The binder covers a mostly helical face of a GntR-family transcriptional regulator from Alcaligenaceae, where small and nonpolar side chains lie between a pair of arginines and a short stretch of strand. Two binder helices of an 84-residue miniprotein rest on this surface.

Target sequence: MRSIVGDLLLLRLGDASDGPMNQRLYRAIREAILDGTLPGDTRLPATRDLAAELSIARNTVVHVYAQLQAEGYTRSRQGNGTFVTASVPDAHLATGRSRRHQANGPSGPVLSD

Starting binder: HHLLYSSESEEEEEEERLRQDIRELEEFQRLYEEIRASFEAQIRRAEERGASEAEVRRLKRRLRGFQEFYENQSAEMKAEIAAQ

Here is the predicted structure of the unmutated complex.
């Protein structure tokens, strides 16, 4: 069974001329988060499931998810998988604001780039 | 662990999936150690050159996010292996 998220990502992957798969997958997910197509608290497919849906190595998906989480686009919930954060990193919006204020919780750009 | 499963076509497929799962976990563990060491070195260099508290805090938060992902993902991979 293919997830709605998997279908969306296939549309955004482009082709091999756009670069290696790991870079294309990373950009597809990040941009879908930034433009709101994957809203906050959306659950991403499990790494094994997404790898099967995209016909790619699981560790490619794992590496991409690790990078997204390190940059603050996603968070893990123990035993429940990976979720889009409720906020987006400020540096990737290119808004010209050098630093947004630190809210008491991550409701806007957090300290991640 | 290898060859704990024997038998016909279904057992052969299960054994190959198990081997693949173990390889994936081991590759992930190696990758984790490399990235963790790289983050730790970046944090040390930032502290040594007197980087702002905000920059150091950002680096530490990125490392923590990566470590949390690793812990959850490796636990999932280990549980999948153990269920076989």
């Amino acid at each position: 069974m293919r997830s709605i998220v998997g279908d969306l990502l296939l549309l955004r992957l482009g082709d091999a001329s756009d670069g290696p798969m790991n870079q294309r997958l990373y950009r597809a997910i990040r941009e879908a988060i930034l433009d709101g197509t994957l809203p906050g608290d959306t659950r991403l497919p499990a790494t094994r499931d997404l790898a099967a849906e995209l016909s790619i190595a699981r560790n490619t998906v794992v590496h991409v998810y690790a990078q997204l989480q390190a940059e603050g686009y996603t968070r893990s919930r123990q035993g429940n998988g990976t979720f889009v954060t409720a906020s987006v990193p400020d540096a990737h919006l290119a808004t010209g604001r050098s630093r947004r204020h630190q809210a008491n919780g991550p409701s806007g750009p957090v300290l991640s780039d | 662990h290898h060859l704990l499963y024997s038998s016909e076509s279904e057992e052969e497929e299960e054994e190959e999936r198990l081997r693949q799962d173990i390889r994936e976990l081991e590759e992930f563990q190696r990758l984790y150690e490399e990235i963790r060491a790289s983050f730790e070195a970046q944090i040390r260099r930032a502290e040594e050159r007197g980087a702002s508290e905000a920059e150091v805090r950002r680096l530490k938060r990125r490392l923590r996010g990566f470590q949390e992902f690793y812990e959850n993902q490796s636990a999932e991979m280990k549980a999948e292996i153990a269920a076989q």

Every structure and outcome here comes from computation, and none has been checked by experiment. Each mutant is built on and compared with the incumbent, the best design so far. Swaps always refer to the binder.

## Mutant 1

E24K and E80A remove salt bridges to target Arg58 and, for binder Glu80, target Arg48. F69E replaces a ring lying on target Val62, Tyr65, Ala66 and Gln69. Together they are predicted to diminish binding sharply. No reliable pose emerges, plausibly because charge pairing and nonpolar packing both suffer.

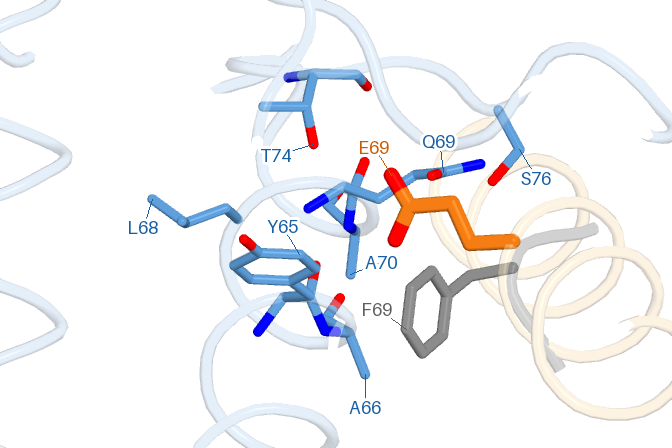
F69E, laid onto the earlier pose near target Tyr65, Ala66 and Gln69, with old side chains gray, new ones orange and target residues blue. These views use one predicted model apiece and draw its polar contacts as dashes; the text goes by what most predictions agree on, which may be fewer bonds.

## Mutant 2

E27M and Q73F replace hydrogen-bond partners of target Asn59 and Thr47, respectively, while F66K replaces a ring on target Ala66. Predicted binding is greatly diminished. The placement is uncertain, but putting a charge against alanine's methyl group may be costly.

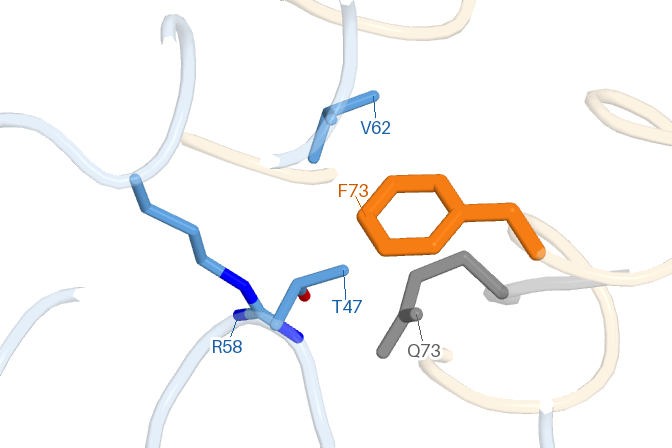
Q73F beside target Thr47, Arg58 and Val62.

## Mutant 3

R58P and R61Y change binder arginines without steady contacts, and E68S shortens a glutamate grazing target Gln69 and Ser76. This set is predicted to diminish binding. Only a faint touch on target Ser76 remains. Contacts explain little, though proline could disturb the second helix.

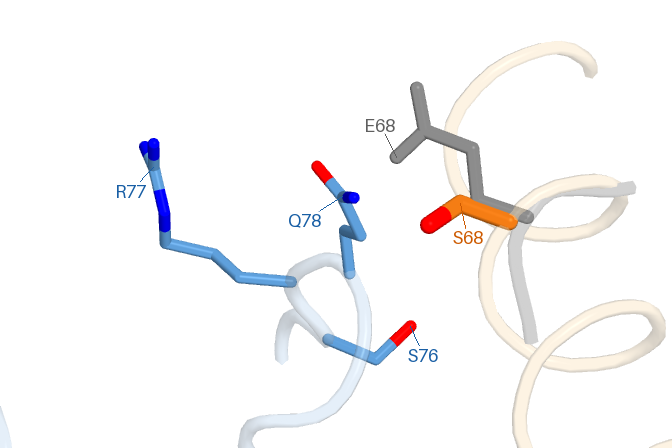
E68S near target Ser76 and Gln78, with the old binder laid onto the new pose.

## Mutant 4

E27M, F28L and R62Y alter residues that meet target Asn59, Val62 and Ala70, respectively. The model predicts much diminished binding and cannot settle on a pose. Losing a hydrogen bond and shrinking an aromatic contact could both contribute.

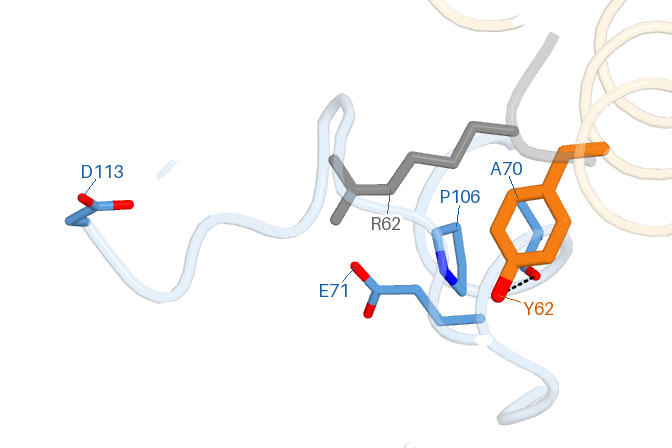
R62Y near target Ala70 and Glu71.

## Mutant 5

R61I changes a noncontacting residue, E68T one that skims target Gln69 and Ser76, and N72T one resting on target Ser76 and Gln78. The trio is predicted to diminish binding severely. No dependable pose results; three beta-branched side chains may strain the helix.

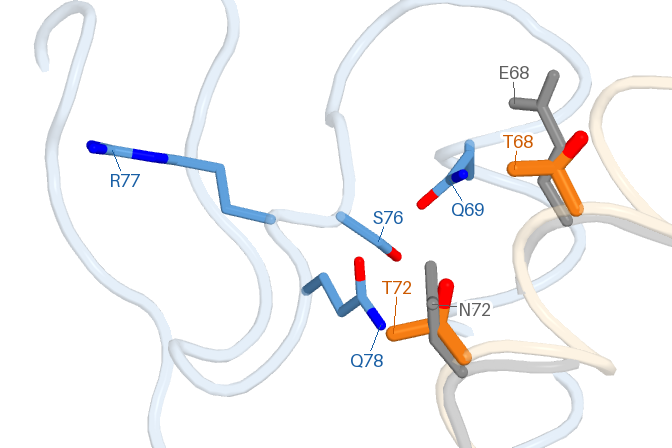
N72T and E68T beside target Gln69, Ser76 and Gln78.

## Mutant 6

N72A trims the side chain on target Ser76 and Gln78. It comes with R61L, at a noncontacting position, and E76Q, which neutralizes a glutamate grazing target Ala46 and Arg58. Diminished binding is predicted. Binder Ala72 hardly reaches target Ser76, suggesting it is too short.

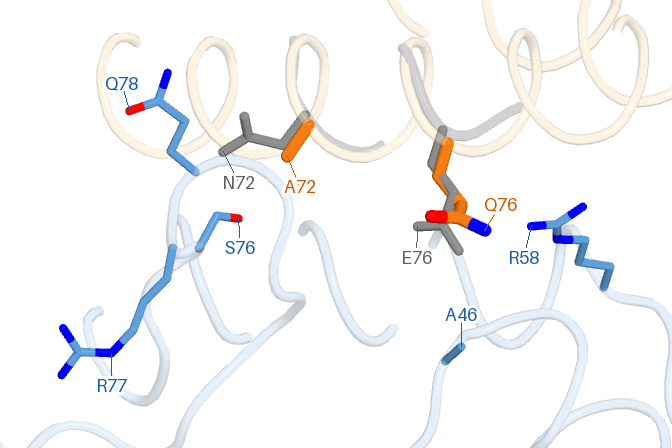
N72A and E76Q with target Arg58, Ser76 and Gln78.

## Mutant 7

E24D shortens the acid meeting target Arg58 and Asn59, I35Y enlarges a residue brushing target His63, and F66I replaces the ring on target Ala66. The combination is predicted to boost binding and becomes the incumbent.

Binder Asp24 loses the salt bridge but keeps its packing and backbone hydrogen bond. Binder Ile66 now rests on target Ala70, and binder Tyr35 grazes target Gln67. Elsewhere, binder Glu27 gains packing on target Asn59, while binder Leu31 leaves target His63. A better nonpolar fit is possible, though no swap is isolated.

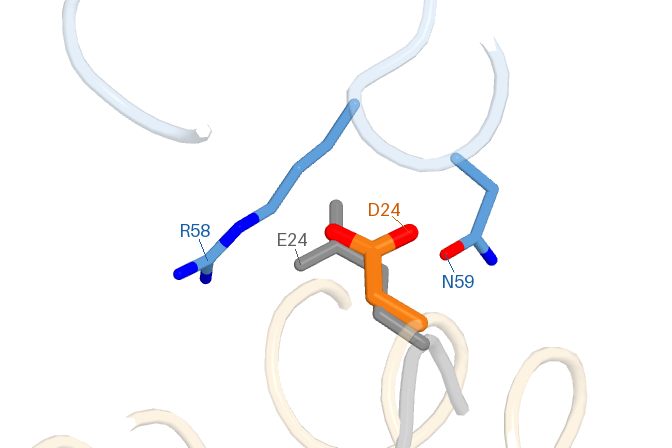
E24D beside target Arg58 and Asn59.

## Mutant 8

D24G removes the side chain on target Arg58, L31V shrinks a currently noncontacting leucine, and E80L removes salt bridges to target Arg48 and Arg58. Binding is predicted to diminish steeply. The pose is unreliable, probably because the arginines lose nearby acids.

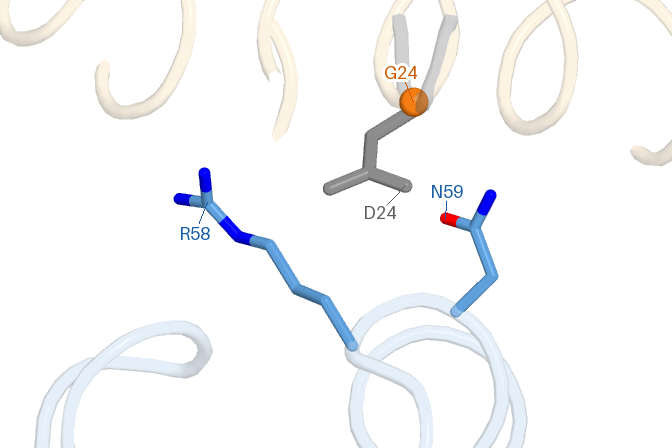
D24G, laid onto the earlier pose near target Arg58 and Asn59.

## Mutant 9

E34W enlarges a noncontacting residue. R62H and I66M change residues on target Ala70, with binder Arg62 also salt-bridging target Glu71. These swaps are predicted to diminish binding greatly.

The pose shifts: binder Trp34 reaches target Pro109, binder Met66 covers target Ala66 and Ala70, and binder His62 stays on target Ala70 without the salt bridge. The added packing apparently does not compensate.

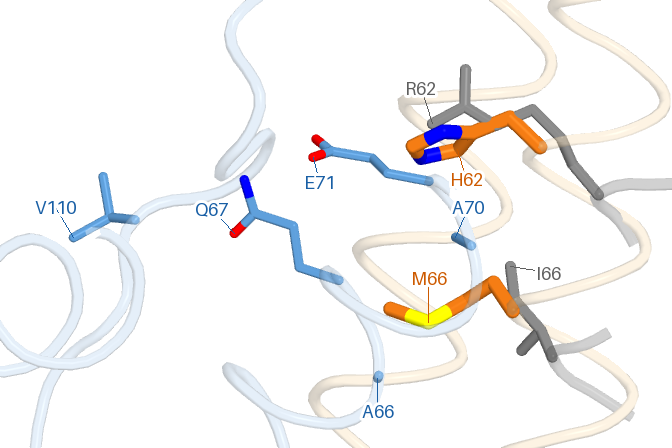
R62H and I66M near target Ala66, Ala70 and Glu71.

## Mutant 10

F69N replaces the ring on target Val62, Tyr65, Ala66 and Gln69. E80K reverses the charge facing target Arg48 and Arg58, and L31I changes a noncontacting leucine. The prediction is strongly diminished binding. Lost packing and charge repulsion could both explain why no clear pose forms.

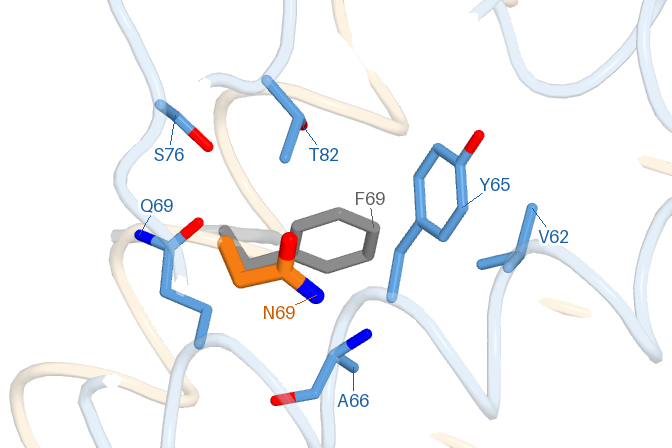
F69N, laid onto the earlier pose near target Val62, Tyr65 and Ala66.

## Mutant 11

R62T shortens the residue on target Ala70 and Glu71. E68H and E76A replace glutamates that skim target Gln69 and target Ala46 and Arg58, respectively. This too is predicted to diminish binding sharply. The pose is unresolved, and losing the arginine's reach is a plausible cause.

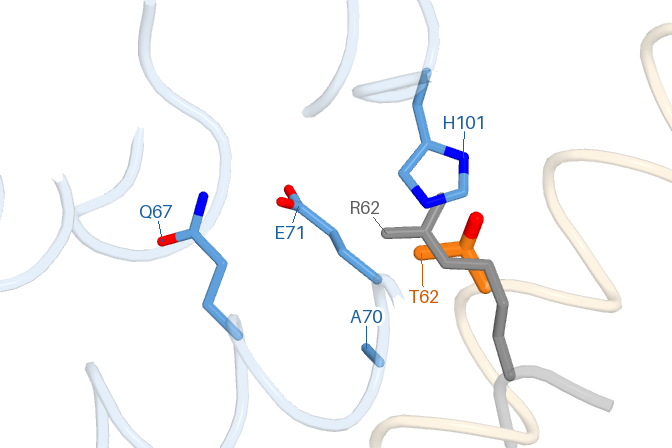
R62T beside target Ala70 and Glu71.

## Mutant 12

F69K replaces the ring on the patch around target Tyr65, alongside noncontacting L31I and E68L, which alters a light touch on target Gln69. Predicted binding diminishes drastically. Again there is no trustworthy pose, consistent with this patch disfavoring polar replacements of either charge or none.

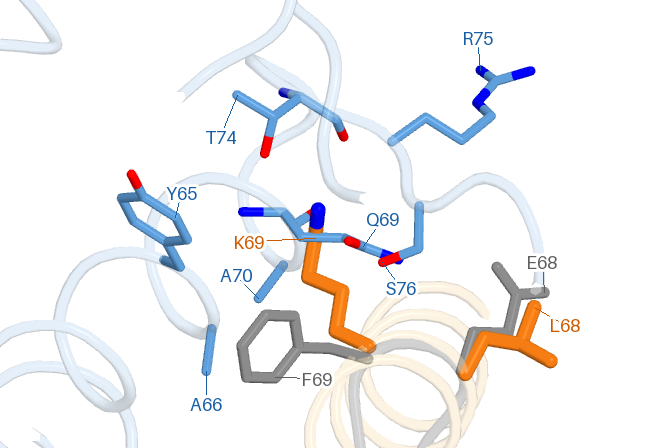
F69K and E68L, laid onto the earlier pose near target Tyr65, Gln69 and Ser76.

## Mutant 13

F69W enlarges that same ring, N72D charges the residue on target Ser76, and Q73L replaces a glutamine that hydrogen-bonds to target Thr47 and touches target Val62. Together they are predicted to boost binding, giving a new incumbent.

In a shifted pose, binder Trp69 keeps the ring's contacts and adds target Ser76. Binder Asp72 hydrogen-bonds to target Ser76 and the backbone of target Gly79, and lies against target Gln78. Binder Leu73 gives up target Thr47 but stays on target Val62, joined by binder Leu31. Binder Asp24 trades its backbone bond to target Asn59 for a side-chain one, and binder Arg62 stops packing on target Ala70. Broader nonpolar cover with polar anchors at its edge likely helps, though the swaps share the credit.

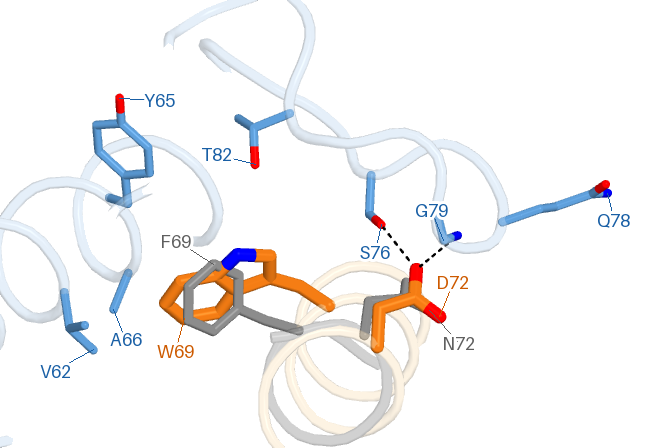
F69W and N72D with target Val62, Tyr65, Ser76 and Gly79.

## Mutant 14

Y35A removes a ring now on target Ala66, Ala70 and Pro109. R62Y replaces an arginine bonded to target Ala70's backbone, and G65Q enlarges a glycine whose backbone bonds to target Gln69. A large diminution in binding is predicted. No pose is convincing; lost packing and crowding are possible reasons.

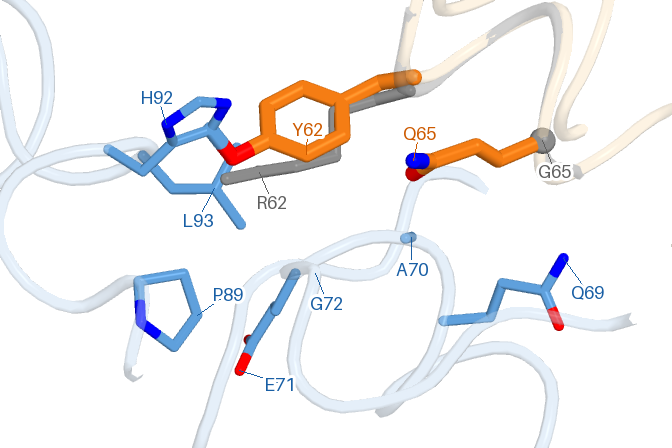
R62Y and G65Q near target Gln69, Ala70 and Glu71.

## Mutant 15

E34D shortens a residue on target Pro109, while R45D and R58Y change noncontacting arginines. Predicted binding is essentially unchanged, and the incumbent stays. Binder Asp34 loses its contact, binder Tyr58 grazes target Glu71, and binder Arg62 loses its bond to target Ala70. Both lost contacts therefore seem dispensable here.

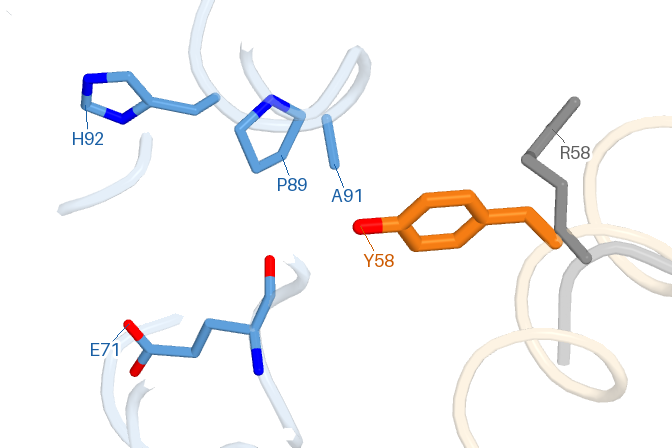
R58Y near target Glu71 and His92.

## Mutant 16

E34D again shortens the target Pro109 contact, now with noncontacting R58W and with E80D, which shortens the acid on target Arg48 and Arg58. This version is predicted to diminish binding.

The previous mutant's contact losses recur, and binder Trp58 brushes target Leu93. Binder Asp80 keeps both salt bridges but no longer packs on target Arg48, so length may matter, although the tryptophan could also be responsible.

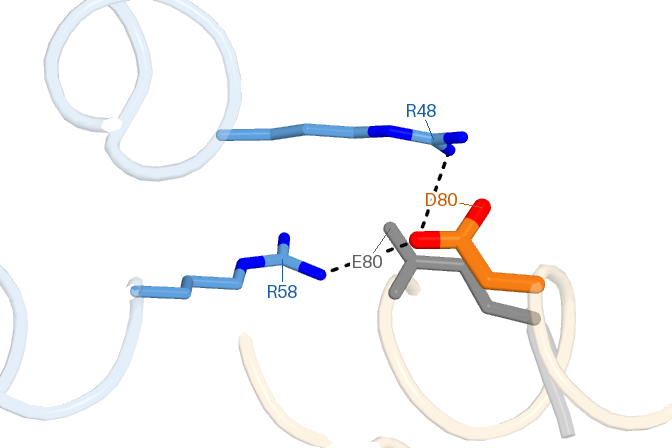
E80D facing target Arg48 and Arg58.

## Mutant 17

D21Q neutralizes a salt-bridge partner of target Arg48, and R23Q changes a residue skimming target Asn59. R62K replaces the arginine on target Ala70, Glu71 and Gly72. The model expects diminished binding.

Binder Gln21 loses contact, binder Lys62 only grazes target Ala70, and binder Asp72 loses its bond to target Ser76. Binder Asp24 reverts to backbone bonding with target Asn59. Weaker polar anchoring is the likely cost.

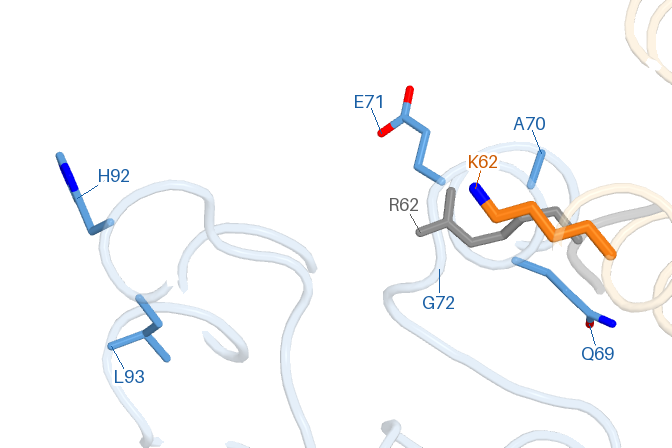
R62K beside target Ala70, Glu71 and Gly72.

## Mutant 18

D72L replaces the hydrogen-bond partner of target Ser76 and Gly79, L73G strips the side chain from target Val62, and R58V changes a noncontacting residue. Binding is predicted to diminish heavily.

Binder Leu72 lies on target Ser76, Arg77 and Gln78 without hydrogen bonds, binder Gly73 makes no steady contact, and binder Trp69 leaves target Ser76. Lost bonds, lost packing and a more flexible helix may all contribute.

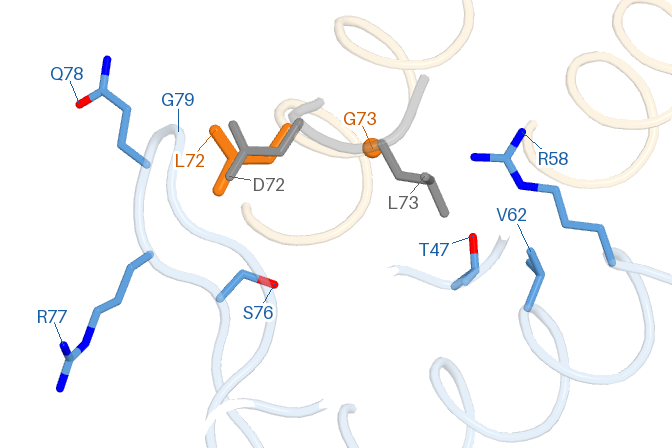
D72L and L73G near target Val62, Ser76 and Gly79.

## What the predictions favor

Mutant 13 is the best design overall, carrying E24D, I35Y, F66I, F69W, N72D and Q73L. It has a confidently modelled interface and is predicted to bind far better than the start.

Final binder: HHLLYSSESEEEEEEERLRQDIRDLEEFQRLYEEYRASFEAQIRRAEERGASEAEVRRLKRRLRGIQEWYEDLSAEMKAEIAAQ

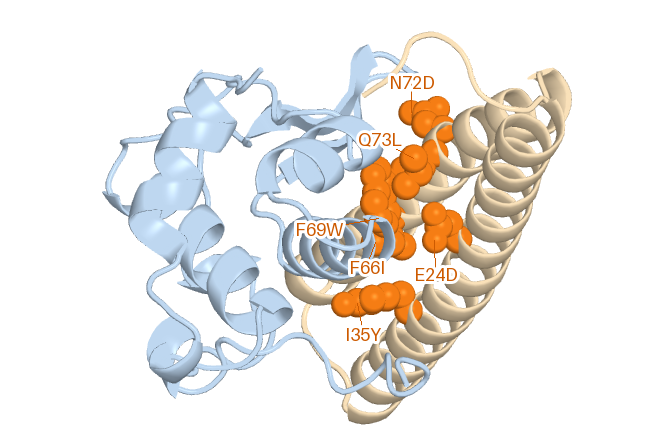
The final complex, with the target pale blue, the binder pale orange and side chains that differ from the start as orange spheres.

The predictions favor nonpolar cover over target Val62, Tyr65, Ala66 and Ala70: a large aromatic at binder position 69, supported by binder Phe28, Leu31, Tyr35, Ile66 and Leu73. Around that core, they favor binder Asp21, Glu76 and Glu80 facing target Arg48 and Arg58, and binder Asp24 and Glu27 hydrogen-bonding to target Asn59. Binder Asp72 suits the polar edge at target Ser76 and Gly79, while binder Arg62 and Gly65 fit beside target Gln69 to Gly72.

They disfavor polar side chains at binder position 69, loss of the acid at 80, replacement of the arginine at 62, and glycine or proline introduced into the helices. Because swaps always come in groups, these preferences remain inferences.